Client: The target is a DUF1643 domain-containing protein from Pseudomonadota: MDYNIEIYETDEYNQCRFALGNIALENITNSTLFVFGINPSTADDQKPDHTIKKVIGFAEHNSYSSFVMFNVYPLRETYPYKLPPEMNDDIFNQNLNVIKEILSDINNPHILLAYGKLINSRNYLRPCLNQIYREIQNLNQDIKWLRIGPMLVCGHPRHPLYAPYRYKLEEIDMDRYLSNDTNN

The starting binder is: SAEELAELQAQYDALRKEMKQYVAATGDPEIKEVYRQIRVYMWRNEYDPAVLAELRAEFDRLKAEQ

The two are predicted to dock like this:
Amino acid sequence: MDYNIEIYETDEYNQCRFALGNIALENITNSTLFVFGINPSTADDQKPDHTIKKVIGFAEHNSYSSFVMFNVYPLRETYPYKLPPEMNDDIFNQNLNVIKEILSDINNPHILLAYGKLINSRNYLRPCLNQIYREIQNLNQDIKWLRIGPMLVCGHPRHPLYAPYRYKLEEIDMDRYLSNDTNN
Amino acid sequence: SAEELAELQAQYDALRKEMKQYVAATGDPEIKEVYRQIRVYMWRNEYDPAVLAELRAEFDRLKAEQ
């Protein structure tokens, strides 16, 4: 699929990226793969980064025709360990509102969790994911939550960057996943 | 009031849906920009009757140019 970006949602100074997709909002189909990374890096509407190239590759290998990339936290930072130690509620709430708006008219979204162990980079990232999950579950009853191949040993879904394309997208038991995460 | 805010939010959402339908039908780039603008206001939780009136007027003007 070509890098023809039709969804590119950022804040005013492009310090946050809320959404990036190669399909217009009005044209989203059942063949669109939605993806959650941890936070945006350098990809914009002109150039993908390495993570986005891998997301496209996994979407293609699993018969998706388009993608929409979201993140658990919207602040651009190449190294998630350098994210601020405290959450900014305002940018997170804008991120959540963008996600909810885009998914509000989607009956059966296929949603890939692709953040890997990076979810542990800051204490607020797991609570952010849990809130996003609850809000999306309130929008739709037939969500397919997906992972790349087996779960990591740490219990989180795999990041695409070093994953081989022979791994298929597989459904996650979200109740079990989130229950195990809160027990730790 | 909370009731006035809820009504204003519903008016924004109704206008957004009208714009979405028109964009889907025509692909008009100027209307796509107004549609983007209303969506940004809504994401930021910024609801203002004067802004809504301006967005409605601009949308209606652009439709008339078609």

Consultant: All structures and binding changes here are computed predictions, not measurements.

Client: Does the binder with Arg16→Lys, Arg39→Ile and Arg44→Glu hold the target more tightly?

Consultant: No, less tightly, by prediction, so the baseline stays. Arg16 and Arg39 form salt bridges with the target's Glu101, and Arg39 also with its Glu9, while Arg44 only grazes the target. The candidate has no reliable pose; removing positive charge opposite acidic residues is a plausible cause.

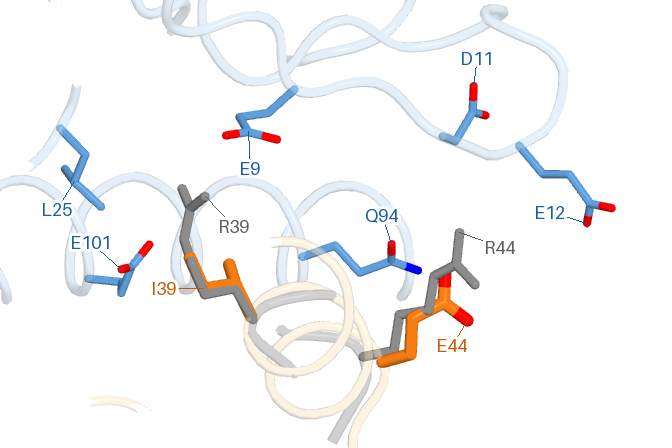
Arg39→Ile and Arg44→Glu overlaid on the earlier pose, with old side chains gray, new ones orange and target residues, including Glu9, Glu12 and Glu101, blue. Here and below, any dashes link polar atoms that lie close in one sampled model; the discussion ignores those that don't recur across predictions.

Client: What happens to affinity with Tyr35→Phe?

Consultant: Predicted affinity rises, and this becomes the baseline. Both rings pack from helix 2 against the target's Leu25. That greasy neighbor probably prefers a ring without the polar hydroxyl.

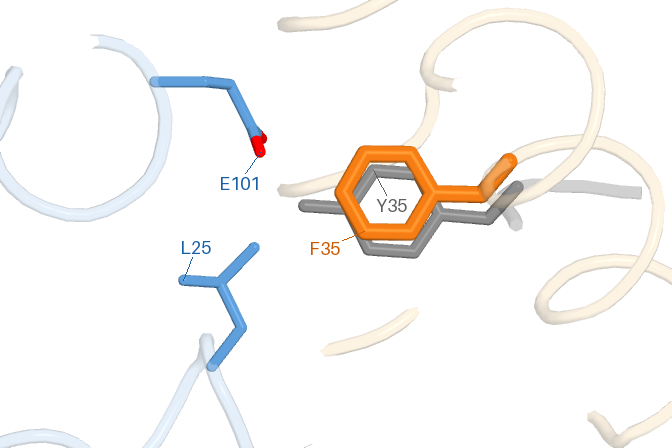
Tyr35→Phe beside target Leu25 and Glu101.

Client: How would you classify Arg16→Ile?

Consultant: Strongly affinity-reducing in the model, so it is dropped. Arg16, on helix 1, lies against the target's Glu101 and pairs with its charge. Isoleucine is short and uncharged, which likely explains why no convincing complex emerges.

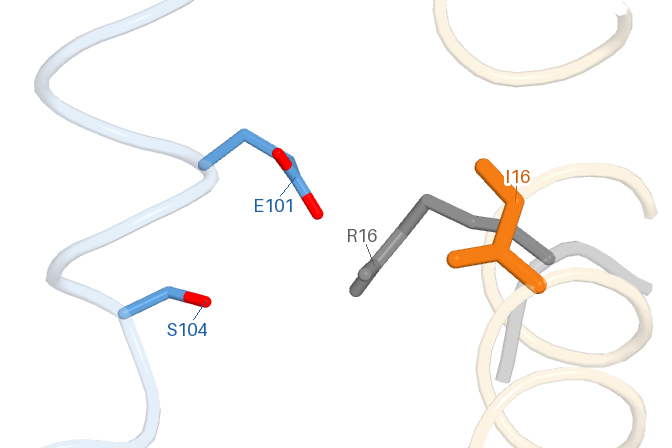
Arg16→Ile with target Glu101 and Ser104.

Client: Do Ala24→Asn and Trp43→His cost us anything?

Consultant: Yes, much predicted binding is lost, and neither is kept. Ala24 nestles against the target's Glu26. Trp43 covers target Glu9, Asn97 and Val98, hydrogen-bonds to Glu101 and makes a backbone hydrogen bond with Asn97. The new pose is uncertain: histidine may cover too little, or asparagine may crowd Glu26.

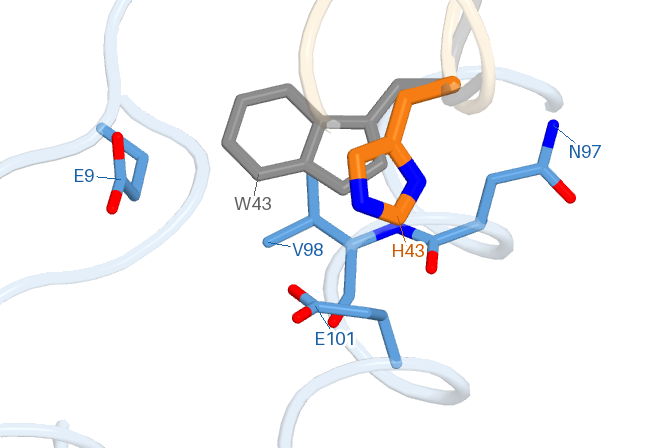
Trp43→His overlaid on the earlier pose, among target Glu9, Asn97, Val98 and Glu101.

Client: What do Lys20→Ile, Lys32→Arg and Arg36→Gln do to the complex?

Consultant: They strengthen it greatly in the prediction, and all enter the baseline. Position 20 trades a salt bridge with target Asp105 for packing on Leu25 and Glu26. Arg32 forms a salt bridge with target Glu26, which lysine only brushed. Gln36 hydrogen-bonds to target Glu9, replacing a salt bridge. A firmer grip around Leu25 and Glu26 may be responsible, but the changes' shares cannot be separated.

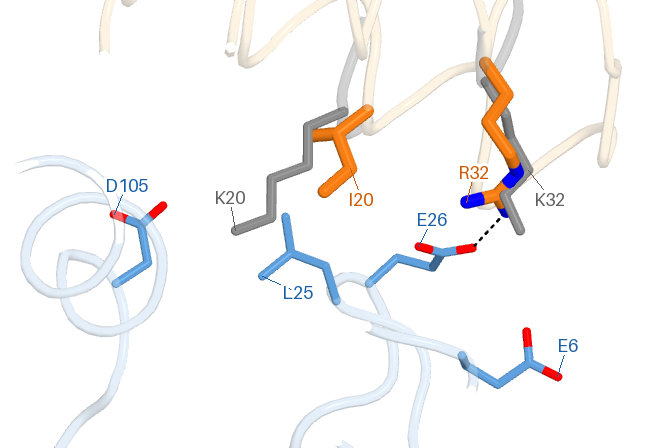
Lys20→Ile and Lys32→Arg with target Leu25, Glu26 and Asp105.

Client: Do Asn45→Gly, Asp60→Glu and Ala64→Arg give tighter binding?

Consultant: No, predicted binding is far weaker, with no dependable pose, and the baseline stands. Neither loop residue Asn45 nor the two helix 3 residues steadily touch the target, so contacts don't explain this. Glycine might loosen the loop just after Trp43.

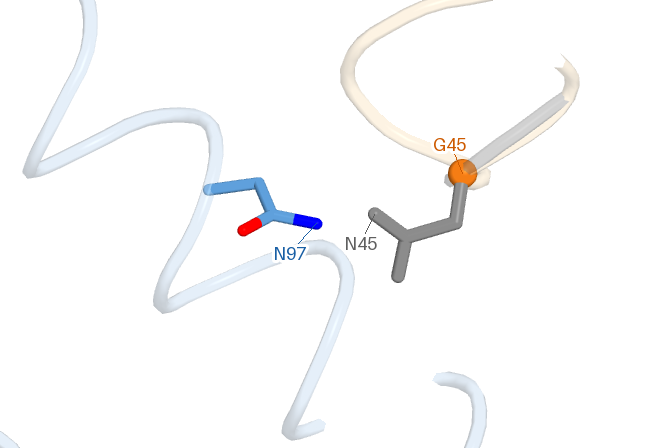
Asn45→Gly overlaid on the earlier pose near target Asn97.

Client: Where does affinity go with Gln21→Arg, Trp43→Arg and Asp60→Glu?

Consultant: Predicted affinity holds about steady, so the baseline is unchanged. Arg43 keeps the contacts with target Val98 and Asn97 and exchanges Glu9 and Glu101 for Phe18 and Gln94; its long side chain can apparently both pack and hydrogen-bond. Positions 21 and 60 make no lasting contact. Elsewhere, gains such as binder Arg16 pairing with target Asp105 accompany losses such as Gln36's bond to target Glu9.

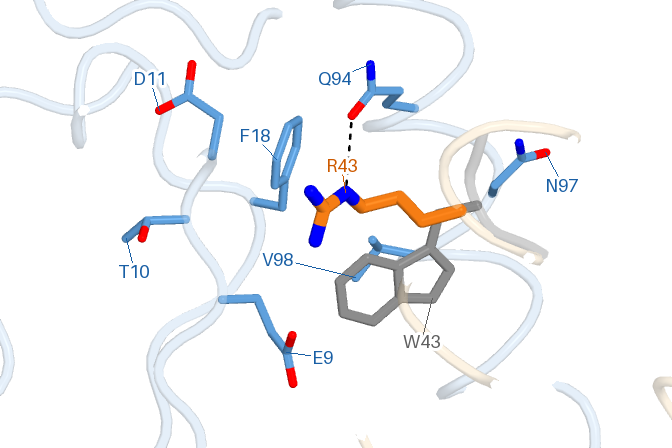
Trp43→Arg with target Phe18, Gln94, Asn97 and Val98.

Client: Are Tyr12→Phe and Ala64→Arg enhancing, reducing or neutral?

Consultant: Roughly neutral in the model, and not adopted. That fits, since neither position engages the target before or after.

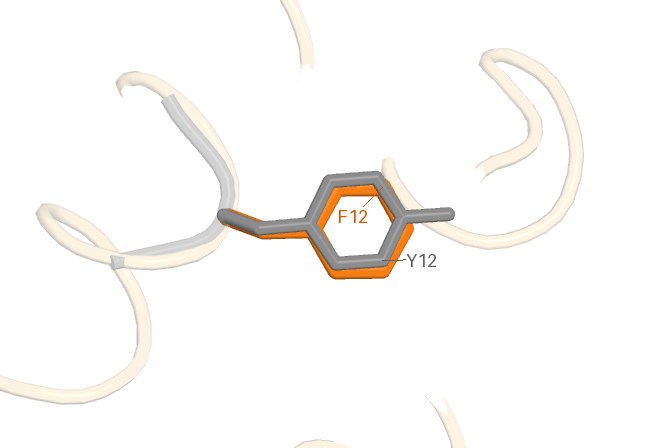
Tyr12→Phe, with no target residue close enough to draw.

Client: Is there a price for Phe35→Tyr with Asp60→Glu?

Consultant: Yes, a large predicted loss, so Phe35 stays. Tyrosine hydrogen-bonds to the target's Glu26 but gives up the packing on Leu25, while position 60 remains out of contact. Since phenylalanine already beat tyrosine as a lone change, the hydroxyl is the likelier culprit.

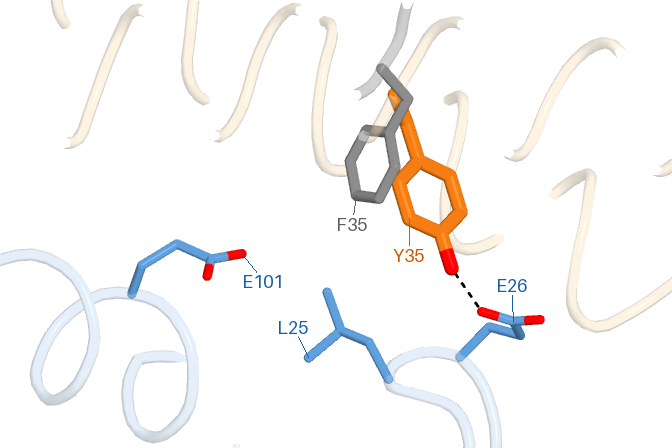
Phe35→Tyr with target Leu25, Glu26 and Glu101.

Client: How does Gln21→Arg alone affect the strength of the complex?

Consultant: It weakens it sharply in the prediction and is set aside. Gln21 has no regular partner on the target, and the candidate's pose is unreliable. Contacts offer no explanation, and the same change was tolerated alongside Trp43→Arg and Asp60→Glu.

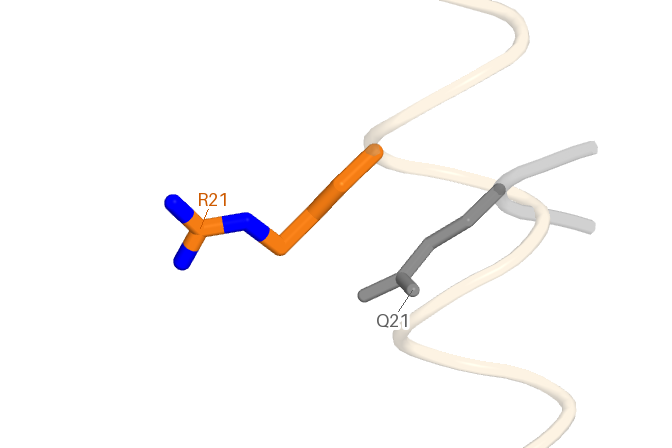
Gln21→Arg, with no target residue within drawing range.

Client: Is binding tighter with Tyr12→Phe, Asp28→Ser and Asn45→Gly?

Consultant: No, it is predicted to be much looser, without a settled pose, so we keep the baseline. None of these residues holds the target steadily. Tyr12→Phe was harmless in an earlier pairing, which casts suspicion on the two loop changes.

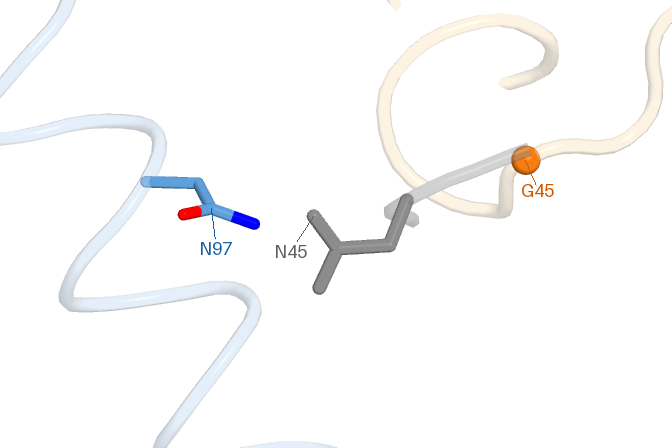
Asn45→Gly near target Asn97.

Client: What becomes of affinity with Asp28→Ser, Asn45→Gly and Ala64→Arg?

Consultant: Computed affinity falls steeply, and none is carried forward. Again the pose is uncertain, though the original residues lack stable target contacts. Asn45→Gly is common to three large losses, suggesting that loop flexibility matters, but it never appears alone.

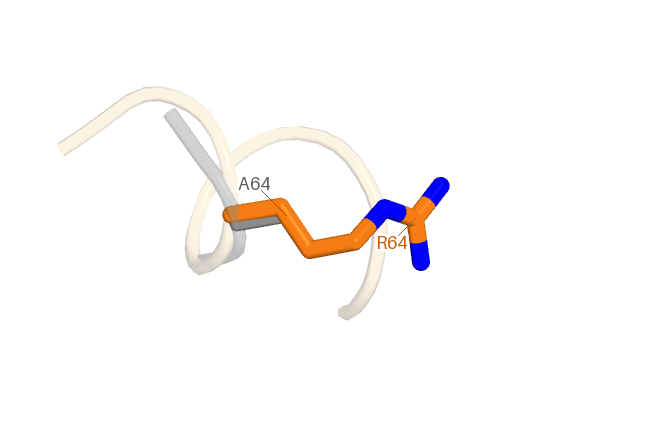
Ala64→Arg overlaid on the earlier pose, with no target residue close enough to show.

Client: How do you class Ile20→Asn with Arg39→Glu?

Consultant: As strongly affinity-reducing by prediction, so both are discarded. Ile20 packs against target Leu25 and Glu26, and Arg39 bridges target Glu9 and Glu101. No credible pose remains. Asparagine offers less greasy surface, and glutamate would probably repel both of Arg39's partners.

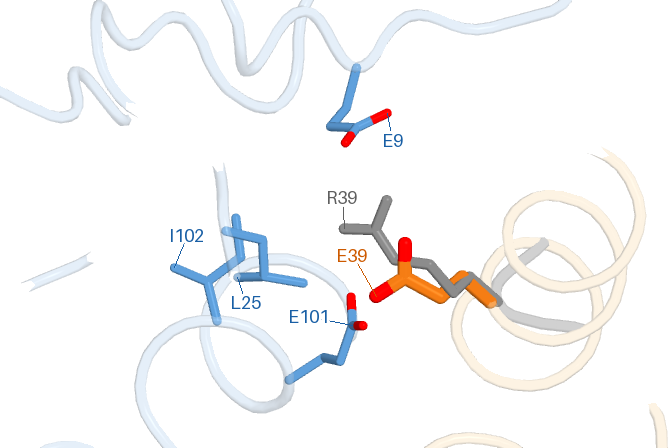
Arg39→Glu overlaid on the earlier pose, near target Glu9, Leu25 and Glu101.

Client: Do Asp28→Ser and Tyr41→His cost any binding?

Consultant: No, predicted binding improves, making this the baseline. Neither the loop position 28 nor position 41 on helix 2 steadily contacts the target, before or after, and binder Ile20 even loses its packing on target Leu25. The contacts leave this gain unexplained.

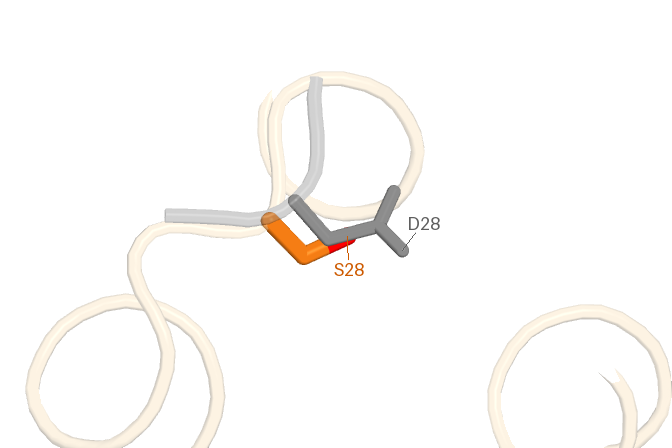
Asp28→Ser, with no target residue near enough to draw.

Client: What do Trp43→Leu and Asn45→Tyr do to the complex?

Consultant: They weaken it greatly in the model, leaving no trustworthy pose, and the baseline stays. Leucine lacks tryptophan's broad ring and cannot donate a side-chain hydrogen bond to target Glu101. Asn45 only skims target Asn97, but a bulky tyrosine there could also contribute.

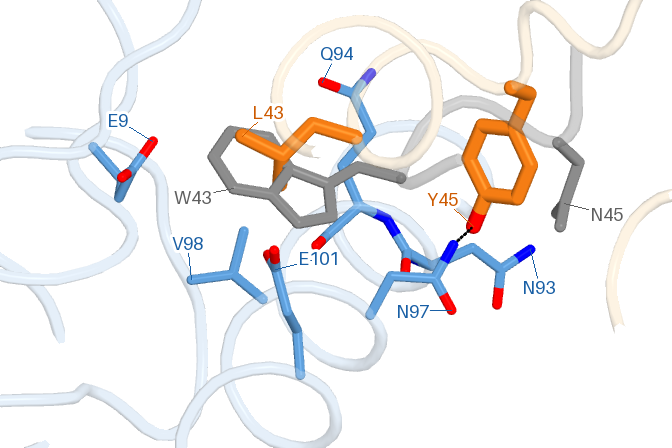
Trp43→Leu and Asn45→Tyr with target Glu9, Asn97, Val98 and Glu101.

Client: Does the candidate with Ala24→Val, Phe35→Leu and Arg39→Asn bind more tightly?

Consultant: No, far less tightly, as predicted, and it is not kept. Ala24 rests on target Glu26, Phe35 on Leu25, and Arg39 pairs with Glu9 and Glu101. With the pose in doubt, crowding by valine, leucine's smaller surface and the missing charge are all possible causes.

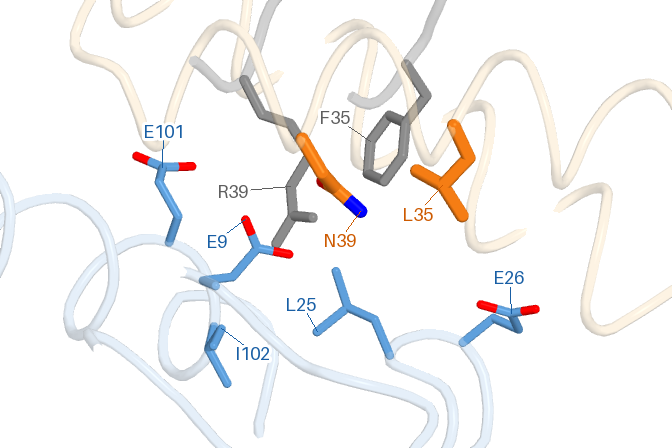
Arg39→Asn and Phe35→Leu with target Glu9, Leu25, Glu26 and Glu101.

Client: Which design comes out best?

Consultant: The one carrying Lys20→Ile, Asp28→Ser, Lys32→Arg, Tyr35→Phe, Arg36→Gln and Tyr41→His. It has a confidently modelled interface and far better predicted binding than the start: SAEELAELQAQYDALRKEMIQYVAATGSPEIREVFQQIRVHMWRNEYDPAVLAELRAEFDRLKAEQ

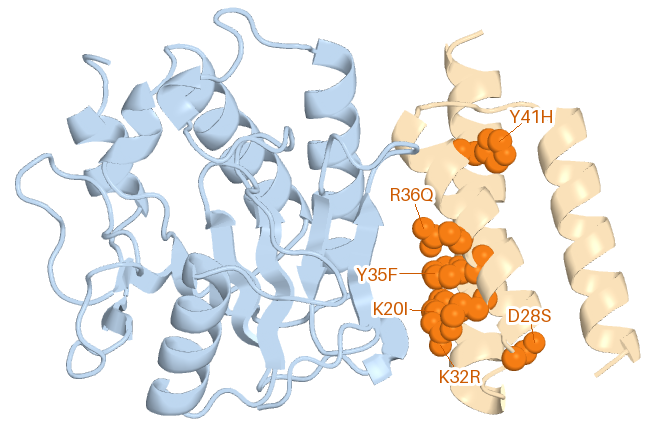
The final complex, with the target pale blue, the binder pale orange and side chains that differ from the start as orange spheres.

Client: So what does this target want from a binder?

Consultant: The predictions favor positive charge facing its glutamates: binder Arg16 at Glu101, Arg39 between Glu9 and Glu101, and Arg32 at Glu26. Neutral Gln36 serves as a hydrogen-bond partner for target Glu9. They also favor nonpolar packing, with binder Phe35 on target Leu25, and Ile20 and small Ala24 against target Glu26. Binder position 43 seems to need a large side chain that both packs and hydrogen-bonds near target Asn97 and Val98: tryptophan, or arginine in one combination. Beside it, Arg44 rests on target Gln94.

They disfavor isoleucine at binder position 16 and tyrosine at 35. On evidence from combined changes only, they also argue against replacing Arg39, shrinking Trp43, enlarging Ala24 or putting glycine at 45. Even positions without target contacts call for care, as the lone Gln21→Arg change shows.